Swapping side chains on a minibinder for a Mytilus C1q domain-containing protein

The target is a C1q domain-containing protein from Mytilus: MDYQGKRVLHTKVLGSYEVMKFDKIWLNNGDIYNPNTGVFTVPMNGLYLVSSSMMSYGVKQLHCHLVKNGQSNVGAFGKEYSQGTLNAVMDLQKDDKLFIKQDGGSDEMVTGAHWSMFSAYLISE

The starting binder has 90 residues: GFTYDKDTDTLTQTMDNPLVDDDGTRFGKITITLTRDKDDPDILILLSRIIKTFVSADDGDVETTTKTTVQIYKKDDGGKWGLIREPFNN

Predicted starting complex, target first:
């Protein structure tokens, strides 16, 4: 089963250590990604391509990192409308939890209008 | 759009809505491609390419920037994939 990408619709403040929440129209996918918590729950064991791109807003900076089961992983940084991108090929197990977390800076914002996204794709079982 | 092509292991993100601001309009595309090394089946190469275009509101000048990154992953003796550093080449 392929995991679908998620996008940010509206430019919003991302507070210190806040879990990034990607919103989109979900058809039949509420048990894999929870838009209220920002948590993706891995549906089956396998090798995944995990990708996220987050555009900073205006002159502001944006620092985020991927978290797997509470353990910090690869980060991304953006400033001046740049894309902070993280990509990881990961061995994952069913029920592993993935999310994007802000690194603790203040006065950060993520650009919406579908300029920021999160995706996880099963490459092989 | 936002698509993953399993035949080519290519993830493409096109910024569906241009970002319009007082200084101009921005367009973007991100392509991420996975390739297996031709000599070592336990090596994966992840190529990420970001293309952004800015069109100035003042004079219509166009600026395009491209950022490319490469990551290499190796399957270890236990069958697990891990990121290895980019090859030392120089």
């Amino acid at each position: 089963m392929d995991y679908q990408g998620k996008r940010v619709l509206h430019t919003k403040v991302l507070g210190s250590y806040e879990v990034m929440k990607f919103d989109k129209i979900w058809l039949n996918n509420g048990d894999i990604y929870n838009p209220n918590t920002g948590v993706f729950t891995v549906p089956m064991n396998g090798l995944y391509l995990v990708s996220s791109s987050m555009m900073s807003y205006g002159v502001k900076q944006l620092h985020c990192h991927l978290v797997k089961n509470g353990q910090s992983n690869v980060g991304a940084f953006g400033k001046e409308y740049s894309q902070g991108t993280l990509n990881a090929v990961m061995d994952l197990q069913k029920d592993d939890k993935l999310f994007i977390k802000q690194d603790g800076g203040s006065d950060e914002m993520v650009t919406g209008a579908h300029w920021s996204m999160f995706s996880a794709y099963l490459i092989s079982e | 759009g936002f698509t993953y092509d399993k035949d080519t292991d290519t993830l493409t993100q096109t910024m569906d809505n241009p970002l319009v601001d007082d200084d101009g309009t921005r367009f973007g595309k991100i392509t991420i491609t996975l390739t297996r090394d031709k000599d070592d089946p336990d090596i994966l190469i992840l190529l990420s390419r970001i293309i952004k275009t800015f069109v100035s509101a003042d004079d219509g000048d166009v600026e395009t920037t491209t950022k490319t990154t490469v990551q290499i992953y190796k399957k270890d003796d236990g069958g697990k994939w891990g990121l290895i550093r980019e090859p030392f080449n120089n």

All structures and binding effects described here are computed predictions, not measurements.

1. What happens when the binder takes D21P, L34R, L46Y and K52M together? Predicted affinity decreases sharply. The original residues touch target Y81, N87, V89 and I123, but the mutant cannot be placed reliably, so its contacts are unknown. A proline in a strand and a charge facing hydrophobic V89 and I123 are both plausible culprits.

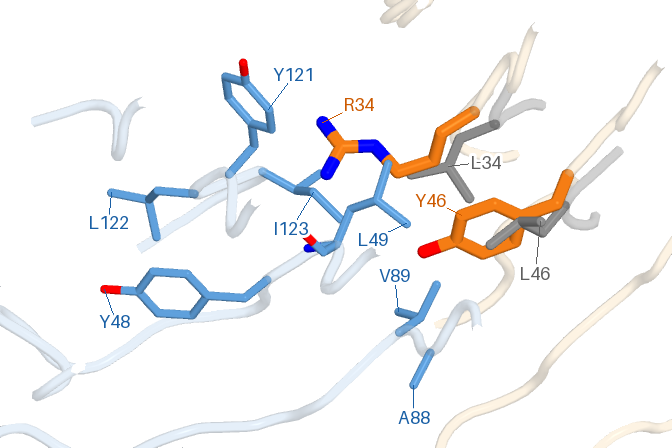
L46Y and L34R, laid onto the earlier pose near target L49, V89 and I123, with old side chains gray, new ones orange and target residues blue. Here and below, any dashes link polar atoms that lie close in one sampled model; the text counts only contacts that most of the models share.

2. How do D21F and Y73E fare? They are predicted to destabilize the complex. In the binder's second strand, F21 trades a hydrogen bond to target Y81 for packing. In the fifth, E73 still touches target V89 but loses tyrosine's backbone hydrogen bond there and its contact with A88. Charge may suit this nonpolar spot poorly.

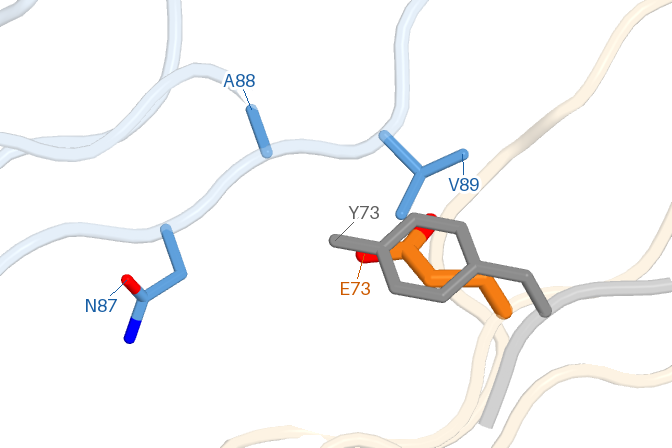
Y73E beside target N87, A88 and V89.

3. What about G28A with Q71L? Predicted affinity decreases. The new methyl group in the binder's third strand reaches target W115, but leucine cannot make Q71's hydrogen bond to the target's N87 backbone, which may outweigh that gain.

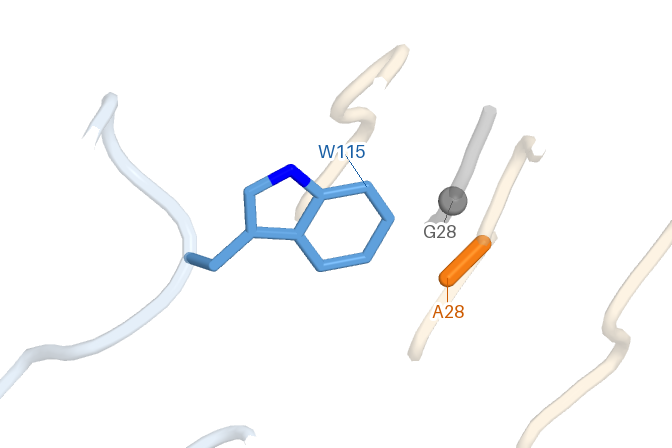
G28A beside target W115.

4. Does the binder benefit from N17F and Y73L? The pair is predicted to destabilize the complex. Binder F17 lies against target H114, W115 and M117 but gives up hydrogen bonds to the first two. Binder L73 keeps only its packing with target V89. The lost polar contacts probably matter.

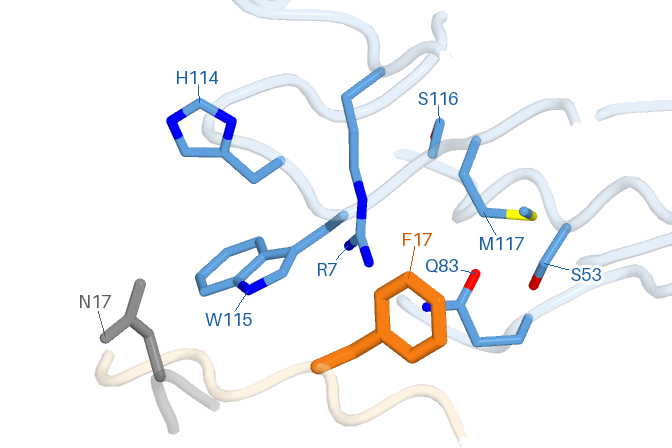
N17F near target H114, W115 and M117, with the old binder laid onto the new pose.

5. What do Q13N, F27Y, I32F and Y73F do? Predicted affinity is essentially unchanged, and the start remains the working design. Binder N13 meets target M117, binder Y27 stays peripheral, and binder F32 spreads across target S51, T85, N87 and M117. At position 73, phenylalanine loses the hydrogen bond but still covers target A88 and V89, hinting that the ring matters more than the hydroxyl.

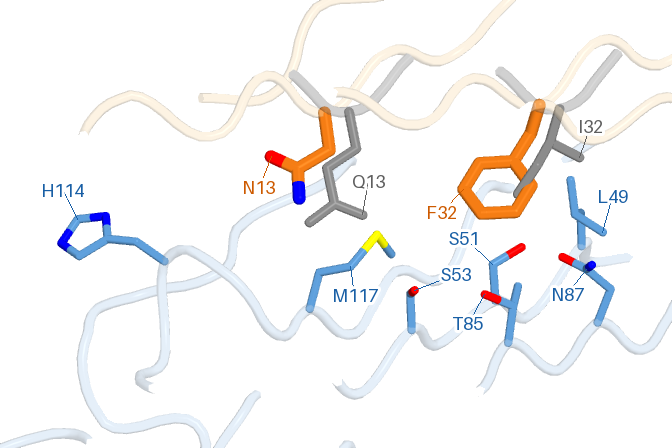
I32F and Q13N near target S51, T85, N87 and M117.

6. Do F2W and L19R make a difference? Predicted affinity holds steady. The binder's loop residue 2 keeps target Y121 and exchanges S119 for L49, while its residue 19 keeps target W115 and exchanges Y81 for T111. The trades may simply balance.

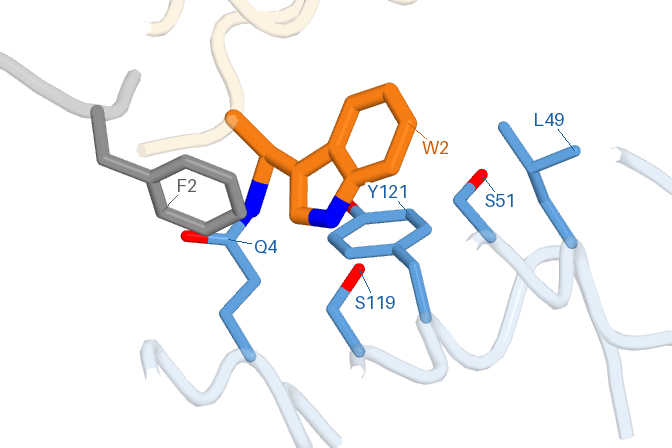
F2W near target L49, S119 and Y121, with the old binder laid onto the new pose.

7. How does K52R combine with Y73H? Predicted affinity decreases. R52, in the binder's fourth strand, retains the hydrogen bond to the target's Y81 backbone and adds contact with S82. The smaller, more polar H73 loses target A88 and the bond to V89, making it the likelier cause.

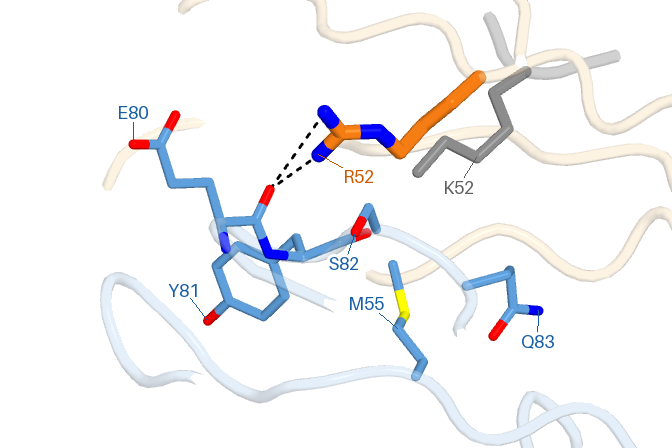
K52R beside target E80, Y81 and S82.

8. What follows from K6R and I30V? The predicted effect is neutral. Arginine lets a binder loop hydrogen-bond to the target's I123 backbone, while the shorter valine loses touch with target Q83, perhaps cancelling the gain.

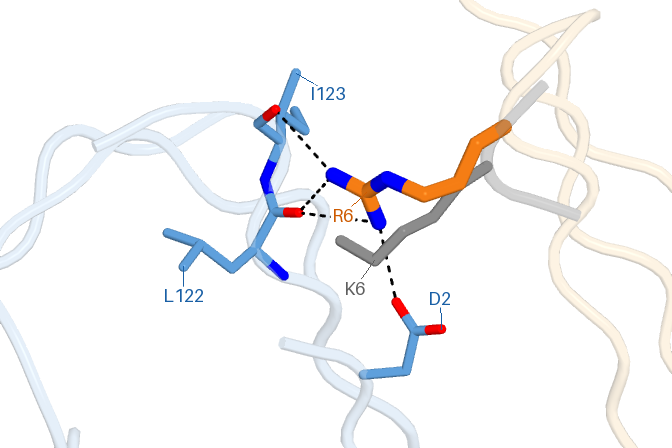
K6R near target L122 and I123.

9. And G28T with S48D? These swaps are predicted to stabilize the complex, and the mutant becomes the working design. Binder S48 only grazed target N87, whereas D48 hydrogen-bonds to both T85 and N87, whose polar side chains are natural partners for a carboxylate. Binder T28 now rests against target Q83, and binder I30 and I50 reach T85, although K52 loses its bond to the target backbone. Either swap, or both, could be responsible.

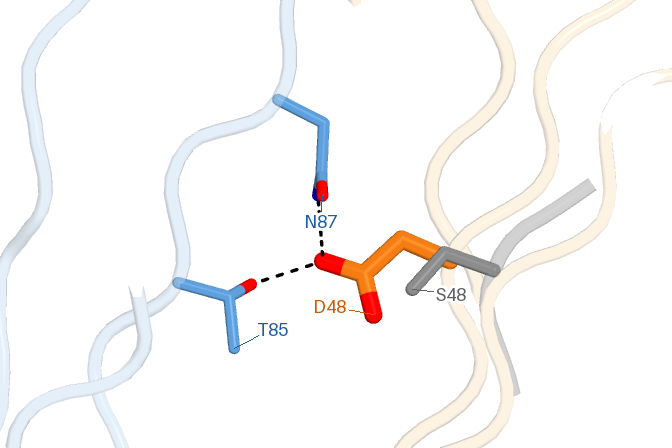
S48D beside target T85 and N87.

10. On this new background, what do L44M and K52R bring? Predicted affinity stays level. Like the leucine, binder M44 only brushes target L47 and V89. Binder R52 adds a hydrogen bond to the target's E80 backbone, but binder L46 and W81 lose some packing.

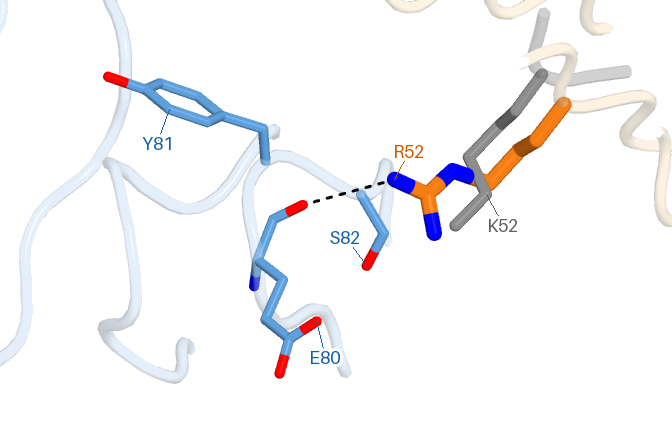
K52R beside target E80, Y81 and S82.

11. Do N17D and D21T shift the balance? The complex is predicted to be about as stable as before. Binder D17 keeps target W115 but loses H114, while binder T21 meets target Y81, which the aspartate no longer touched steadily. Neither swap is kept here.

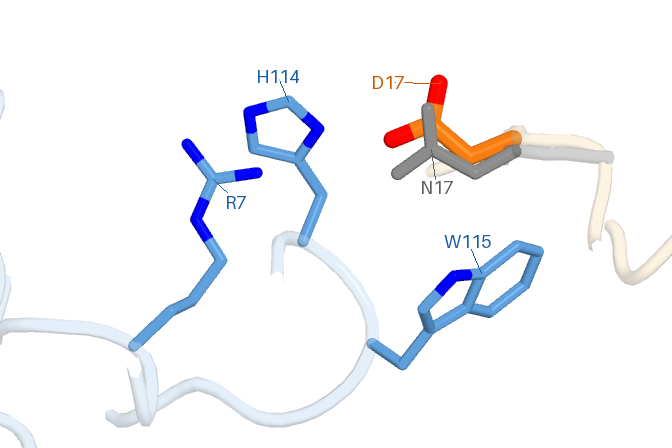
N17D near target H114 and W115.

12. What comes of L11I and W81L? Predicted affinity decreases. Binder I11 keeps target Y121 and adds I123. In the binder's sixth strand, however, L81 reaches only target V89, losing tryptophan's packing with L47 and D91 and the backbone hydrogen bond to D91. The broad ring seems hard to replace.

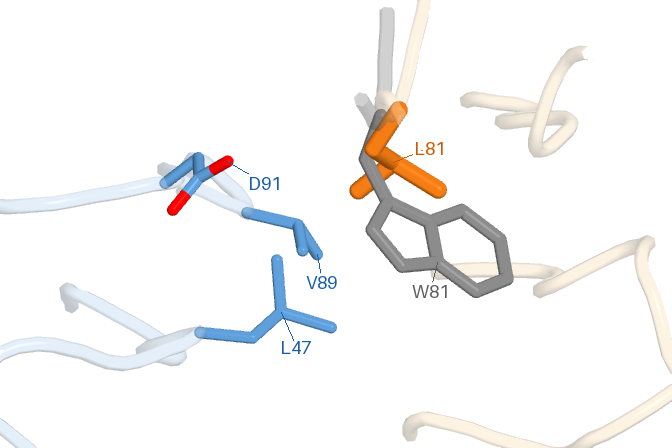
W81L near target L47, V89 and D91.

13. How does the binder respond to N17D, P18V, K52R and I84V? Predicted affinity increases, and all four enter the working design. Binder D17 hydrogen-bonds to target H114 itself instead of its backbone, and binder R52 bonds to the target's E80 backbone. Binder V18 and V84 make little or no contact. N17D and K52R each appeared in neutral mutants, so contacts alone do not explain the gain; valine may suit the strand better than proline.

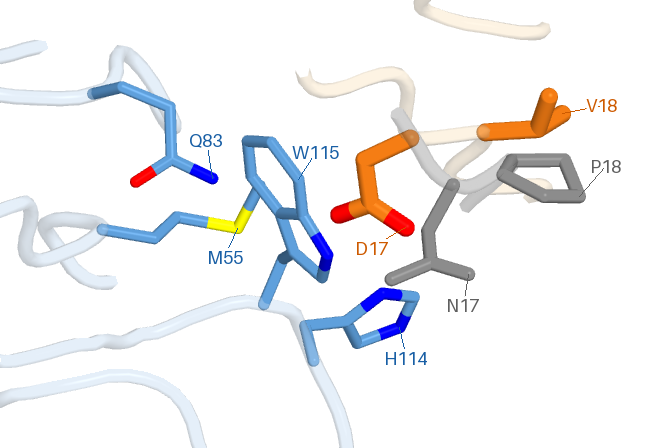
N17D and P18V near target H114 and W115.

14. What is the effect of L11F with Y73R? They are predicted to destabilize the complex severely, leaving no trustworthy pose from which to read contacts. The old residues met target Y121 and V89. A charge at binder position 73 may again be unwelcome, but crowding by F11 cannot be excluded.

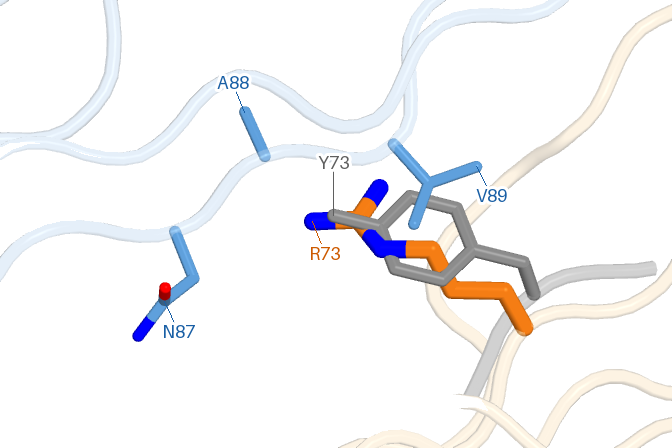
Y73R near target N87, A88 and V89.

15. Where do R52I and W81H lead? Predicted affinity decreases. Binder I52 cannot hydrogen-bond to the target's E80 backbone and hardly reaches S82. Binder H81 keeps target L47 and hydrogen-bonds to D91 but no longer packs against it. Either loss could count.

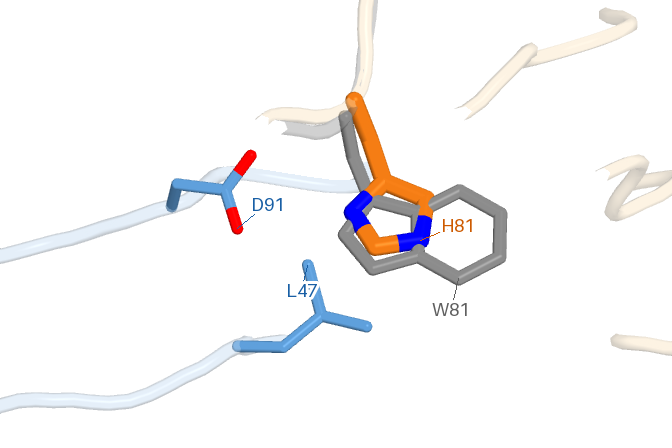
W81H beside target L47 and D91.

16. What happens with D21T and I32T? They are predicted to stabilize the complex and join the working design. Binder T21 settles against target Y81, while T32 largely withdraws from target N87. Elsewhere, binder Q13 and T28 gain hydrogen bonds to target Q4 and Q83. Threonine may suit these polar surroundings at position 32, but the bulky F32 was tolerated too, and D21T appeared in a neutral mutant, so the credit is uncertain.

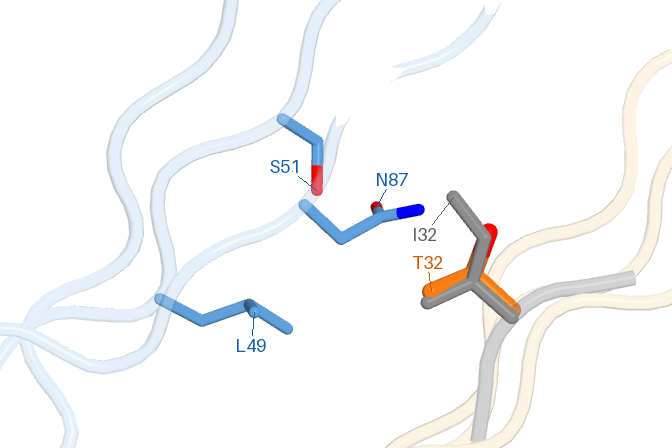
I32T near target L49, S51 and N87.

The best design carries N17D, P18V, D21T, G28T, I32T, S48D, K52R and I84V. Its modelled interface is confident, and its predicted affinity is far higher than at the start.

Its sequence is: GFTYDKDTDTLTQTMDDVLVTDDGTRFTKITTTLTRDKDDPDILILLDRIIRTFVSADDGDVETTTKTTVQIYKKDDGGKWGLVREPFNN

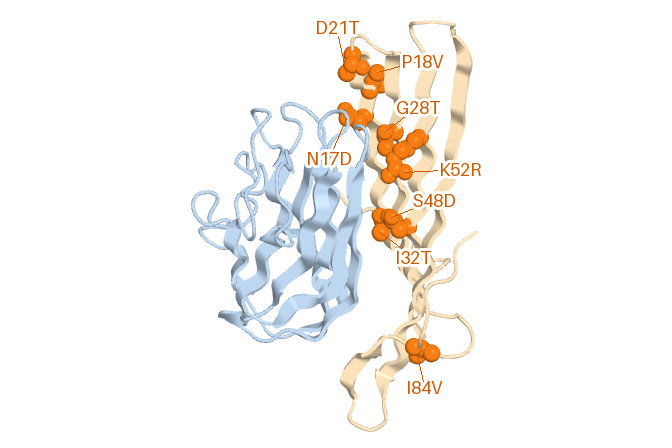
The final complex, with the target pale blue, the binder pale orange and changed side chains as orange spheres.

So what does this target want? Because the swaps came in groups, each preference is an inference. The predictions favor hydrophobic binder residues (F2, L11, L34 and L46) over the patch formed by target L49, V89, Y121 and I123. Beside it, they favor a tyrosine or phenylalanine at binder position 73 against target V89, and tryptophan at 81 against target L47 and D91.

Along the target's polar stretch, they favor hydrogen-bonding partners: binder D48 for T85 and N87, T28 for Q83, Q71 for the N87 backbone, and R52 for the backbone around S82. Aspartate or asparagine at binder position 17 suits target H114, and T21 fits against target Y81.

The predictions argue against charged or smaller residues at binder position 73, shrinking binder W81, and replacing the hydrogen-bonding residues at 17, 52 or 71 with purely hydrophobic ones.